Binder design review: response regulator rcp1 from Pirellulaceae

The starting design is a 63-residue minibinder that lays two helices against the response regulator rcp1. All structures and outcomes described here are computed predictions, and none has been measured.

Target sequence: MKISNAVVLLVEDNADDAYLTSVGFKRSDHDVTLHHVSNGEQCMEFLRKKGRFVDAPTPDIVLLDLNMPVMDGREVLAEISQDERLRRIRLLVLTTSDSPQDLAIAYEHGCASYIVKPFDLHDLQHTVDQICDYWFDITSLPTKA

Starting design: SLRNAILFRKLKNNVKLLMREEGMSKERTRRYVRRVIRRMPVSPEMRRELREYLEEVLEYFSQ

On the binder's first helix, N14 hydrogen-bonds to the backbone of target F119 and L121, while L17 and L18 flank that leucine. Binder E21 and E22 pair with target R27. From the second helix, R28, Y32 and R35 meet the target's acidic D16 and D17, and binder V36, R39, M40 and P41 gather around target F119. Each change below is made in the binder, and each variant is compared with the working design, the best one up to that point.

1. N14I, L18A and Y32L in the binder are predicted to weaken binding greatly. The variant has no reliable pose, so only the old contacts can be read. Isoleucine cannot make the side-chain hydrogen bonds of binder N14, alanine offers less surface to target L20 and L121, and leucine lacks the hydroxyl with which Y32 can bond to target D17. Any of these losses could be responsible.

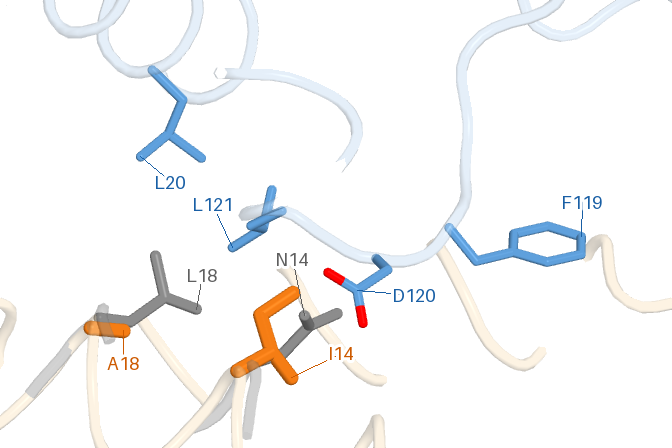
N14I and L18A, laid onto the earlier design's pose near target L20, F119, D120 and L121, with old side chains gray, new ones orange and target residues blue. Only one of the repeated predictions is pictured each time, with dashes for its possible hydrogen bonds; a bond that most other predictions lack is treated as absent in the text.

2. For the N14I, L18T and M40V variant, predicted affinity declines steeply. Again the model settles on no placement. Binder Y32 is intact this time, so keeping it is not enough. Besides removing the amide at position 14, the changes put a small polar residue against target L20 and L121 and shorten the loop side chain that touches target F119.

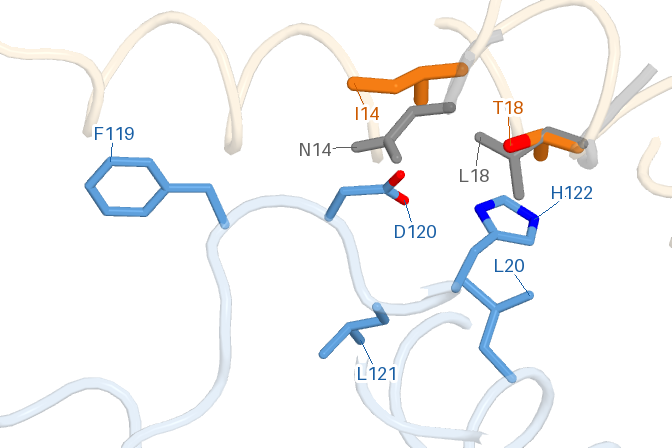
N14I and L18T beside target L20, F119, L121 and H122.

3. Modelled binding after E21N, V36I and P41I is much reduced. Binder E21 forms a salt bridge with target R27, whereas the shorter, neutral asparagine finds no lasting partner. I36 still lies against target F119, but I41 leaves that ring and only grazes target D98. The lost charge pair is a plausible cause, though the other changes may share the cost.

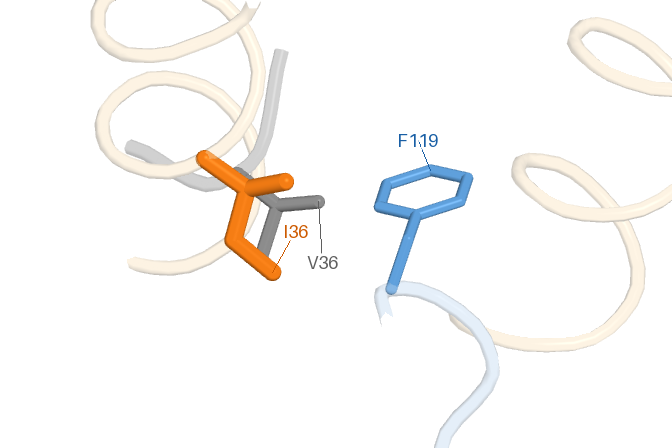
V36I next to target F119.

4. When K10Q, L17F and E22L are introduced, the complex is predicted to be tighter. Binder Q10 keeps the contact with target D120 and adds F119. The larger ring of F17 retains target L121 and H122 and extends to R27 and Q125. L22 stays against target V23 but gives up the glutamate's hydrogen bond to Y19 and salt bridge with R27, and binder R39 slips off target T96. Broader nonpolar contact seems to outweigh these losses. All three changes enter the working design.

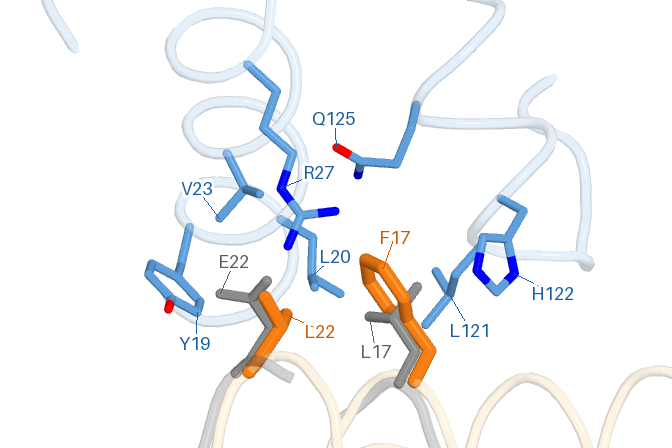
L17F and E22L among target Y19, V23, R27, L121, H122 and Q125.

5. The N14L, E21R and M40V variant's affinity is estimated to be far lower than that of the working design. No dependable pose emerges. Leucine is close to asparagine in size but cannot hydrogen-bond to the backbone of target F119 and L121. Arginine at binder position 21 would face target R27 with a like charge, and valine again shortens position 40.

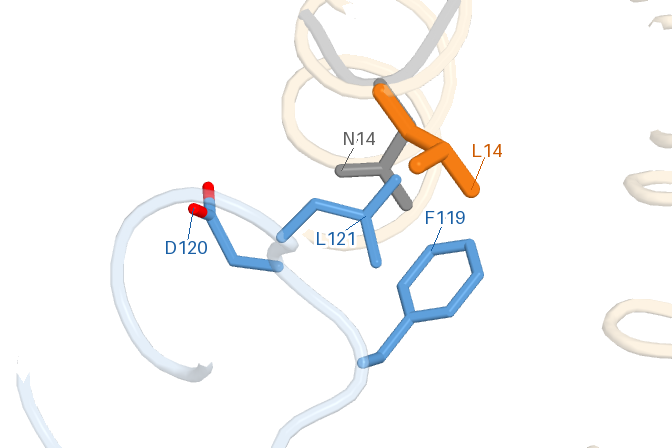
N14L, laid onto the earlier design's pose beside target F119, D120 and L121.

6. The predicted effect of Y32T and R35K on binding is strongly negative. Binder Y32 rests on target D16 and L20 and hydrogen-bonds to D17, while threonine loses that bond and only brushes the surface. K35 keeps the arginine's contact with the target's N14 and forms a salt bridge with target D17. Elsewhere, binder L22, R28 and R31 pick up target R27, Y19 and D16 respectively, and binder L7 loses its contact with target F119. The gains fall short, which suggests that the tyrosine's reach and bulk are hard to replace.

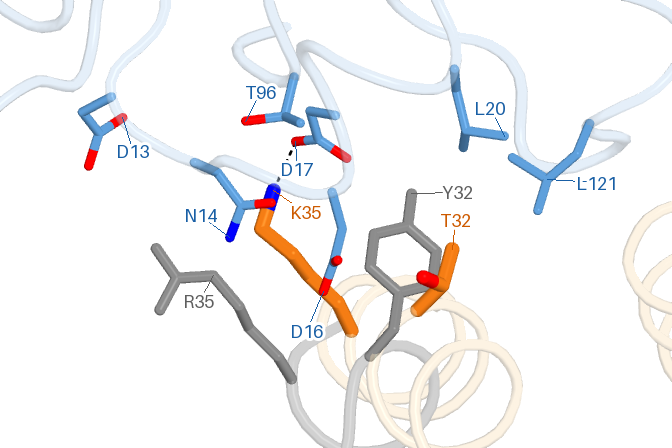
Y32T and R35K near target N14, D16, D17, L20 and L121.

7. L18F, L22A and R35E are expected to weaken binding sharply. The model cannot place this variant with confidence. Phenylalanine may fit poorly where binder L18 meets target L20 and L121, and alanine has less to offer target V23. Glutamate at position 35 also brings a negative charge toward the target's acidic D16 and D17.

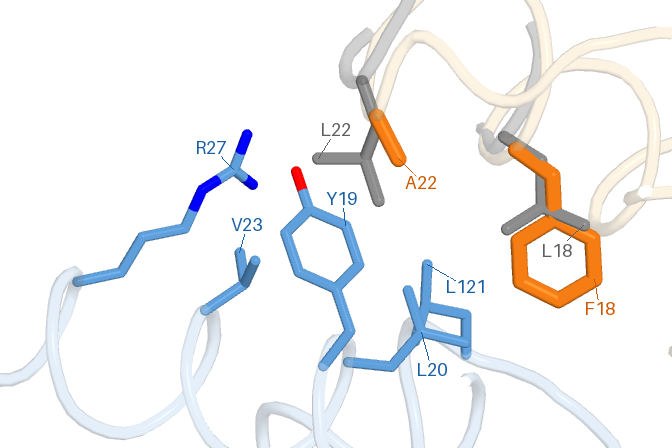
L22A and L18F near target Y19, L20, V23, R27 and L121.

8. For the L11T and N14I variant, computed affinity falls a long way. Its pose is unresolved. In the working design, binder L11 lies against target F119 while binder N14 bonds to that residue's backbone. The changes would loosen both holds on the same target loop, so their effects cannot be separated.

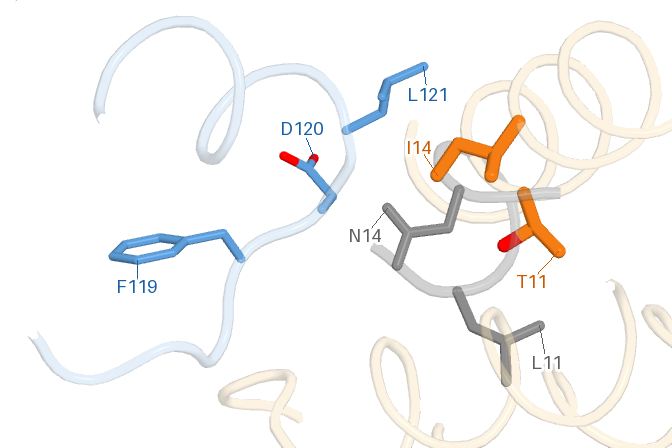
N14I and L11T beside target F119, D120 and L121.

9. After L7F, L11F and E21N, predicted binding is greatly reduced. There is no trustworthy pose to inspect. Binder L7 and L11 both touch target F119, and two added rings could crowd it or disturb the binder's own fold. E21N again removes the charge that pairs with target R27, so the phenylalanines cannot be judged on their own.

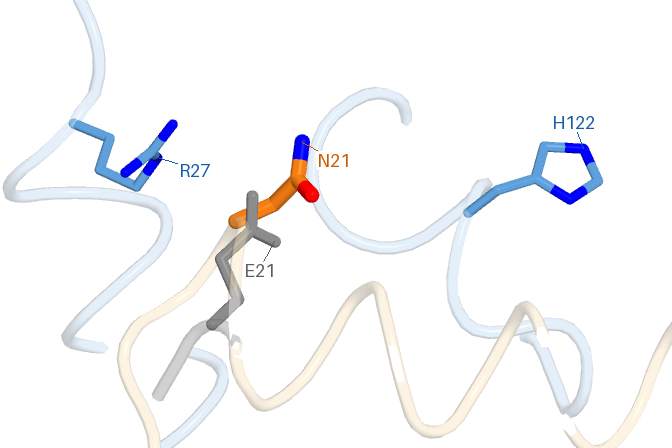
E21N near target R27 and H122.

10. With N14S, Y32N and R35N introduced, the modelled complex is far weaker. This variant also lacks a convincing placement. All the new side chains can hydrogen-bond, but each is shorter than the one it replaces. Polarity alone seems insufficient, perhaps because these binder positions must also reach the backbone of target F119 and L121, the side chain of target D17 and the target's N14.

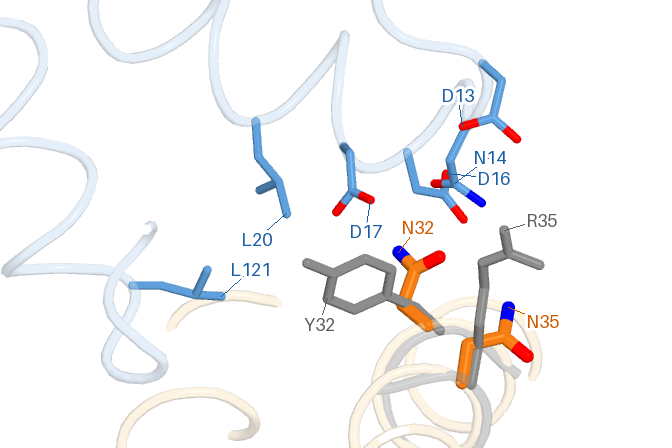
Y32N and R35N, laid onto the earlier design's pose near target N14, D16, D17 and L20.

11. The M24F and P41K variant's affinity is estimated to be higher than that of the working design. Both positions lie in binder loops. F24 keeps the methionine's contact with target Y19, now ring against ring. P41 has no persistent partner in the working design, whereas lysine forms a salt bridge with target D98. That new pair is the most visible explanation, though the aromatic contact may also help. Both changes are carried forward.

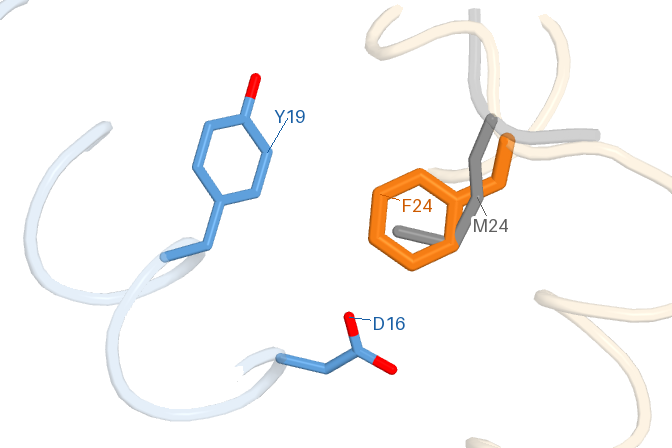
M24F beside target D16 and Y19.

12. The computed effect of L7A, L18R and F24W on binding is heavily negative. No firm pose is found. Alanine trims the binder's cover over target F119, arginine puts a charge against the nonpolar target L20 and L121, and tryptophan needs more room beside target Y19. Smaller, polar, aromatic and charged replacements for binder L18 have now all fared badly, although always alongside other changes.

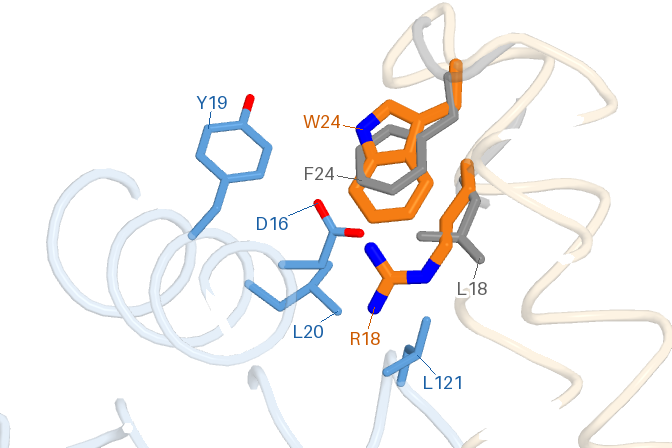
L18R and F24W, laid onto the earlier design's pose near target D16, Y19, L20 and L121.

13. N13G, V36S and M40L are predicted to strengthen binding. Binder position 13 stays peripheral, trading a faint contact with target D120 for one with H122. S36 still touches target F119, and L40 sits against that ring where methionine only skims it. Meanwhile binder Y32 regains target L121, R39 forms a salt bridge with target D17, and K41 settles against target D98. The smaller residue at 36 may let the second helix seat more closely, but no single change can take the credit. All three join the working design.

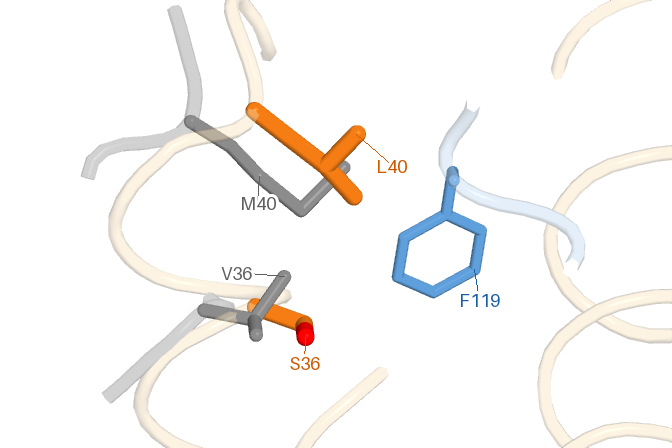
V36S and M40L around target F119.

14. For the Q10K, F17L and S36V variant, predicted affinity declines. Each change restores a starting residue. Binder K10 and V36 keep the same partners as the residues they replace, but L17 no longer reaches target R27 and Q125, and binder R39 loses its salt bridge with target D17. This mirrors gains in variants 4 and 13, and is consistent with a benefit from F17, S36 or both.

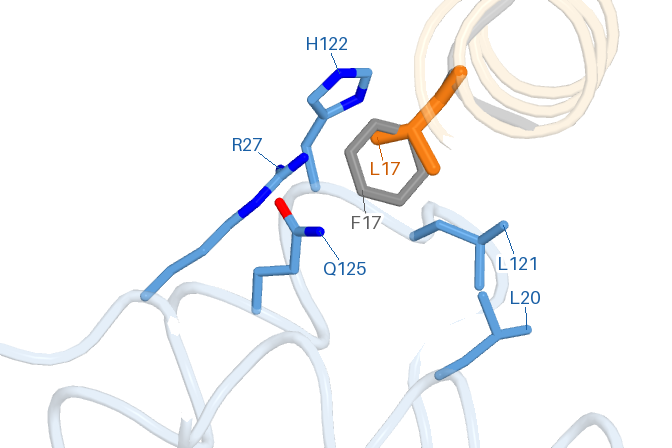
F17L among target L20, R27, L121, H122 and Q125.

15. Expected binding after L11G, N14S and R35Q is much reduced. Binder S14 keeps the hydrogen bond to the backbone of target L121 but loses the one to F119, and G11 hardly meets the F119 ring. Q35 hydrogen-bonds to the target's N14, and binder L50 comes into contact with target F119, without making up the difference. The likely cost is a looser grip on that loop, and glycine may also destabilize the first helix.

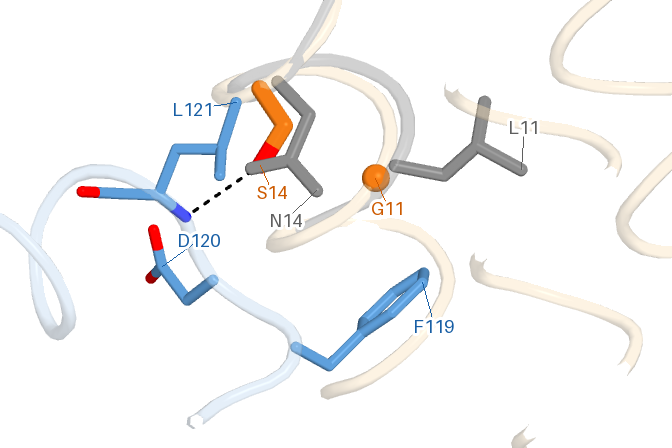
N14S and L11G beside target F119, D120 and L121.

16. When N14I, R35K and K41N are introduced, the complex is predicted to be far weaker. Binder I14 fits against target F119, D120 and L121 but makes no hydrogen bonds, probably leaving those backbone groups covered and unpaired. K35 gains a hydrogen bond to the target's N14 and a salt bridge with target D17, while N41 loses target D98 altogether. As in variant 6, the added polar contact from K35 does not rescue the combination.

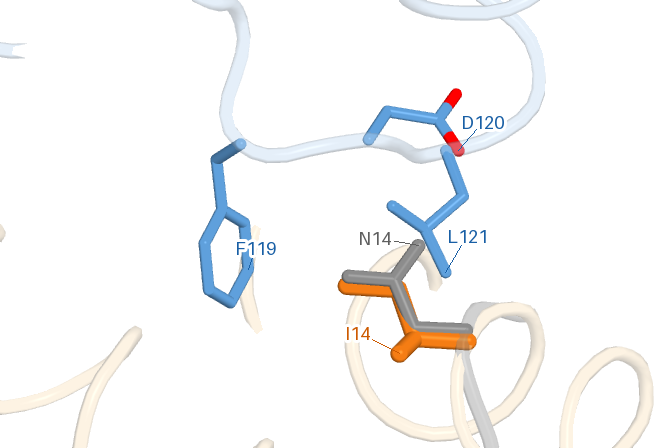
N14I beside target F119, D120 and L121.

The best design overall is variant 13, which carries K10Q, N13G, L17F, E22L, M24F, V36S, M40L and P41K. It is predicted to bind far better than the start, and its interface is modelled with confidence.

Final design: SLRNAILFRQLKGNVKFLMRELGFSKERTRRYVRRSIRRLKVSPEMRRELREYLEEVLEYFSQ

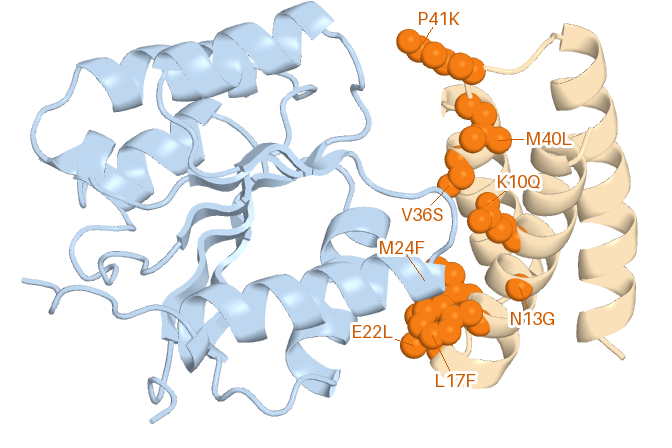
The whole final complex, with the target pale blue, the binder pale orange and side chains that differ from the start as orange spheres.

Because the changes always come in groups, the preferences at individual positions are inferences. The predictions favor a binder that holds the target's F119 to L121 segment by both backbone and side chains. Asparagine at binder position 14 supplies the hydrogen bonds, and every variant that replaces it fares far worse. Around it they favor leucines at 7, 11 and 40 against target F119, with Q10 and a small S36 alongside, and leucine at 18 against target L20 and L121. Tyrosine at 32 links that nonpolar patch to target D16 and D17.

Toward the edges, the predictions favor phenylalanine at binder position 17 reaching target H122 and Q125, leucine at 22 on target V23, and phenylalanine at 24 on target Y19. They also favor complementary charges, with binder E21 facing target R27, R28 facing D16, R39 facing D17 and K41 facing D98, while R35 stays against the target's N14. They weigh against a nonpolar or shorter residue at 14, shrinking Y32, replacing the leucines at 7, 11 or 18, and removing or reversing the charge at 21.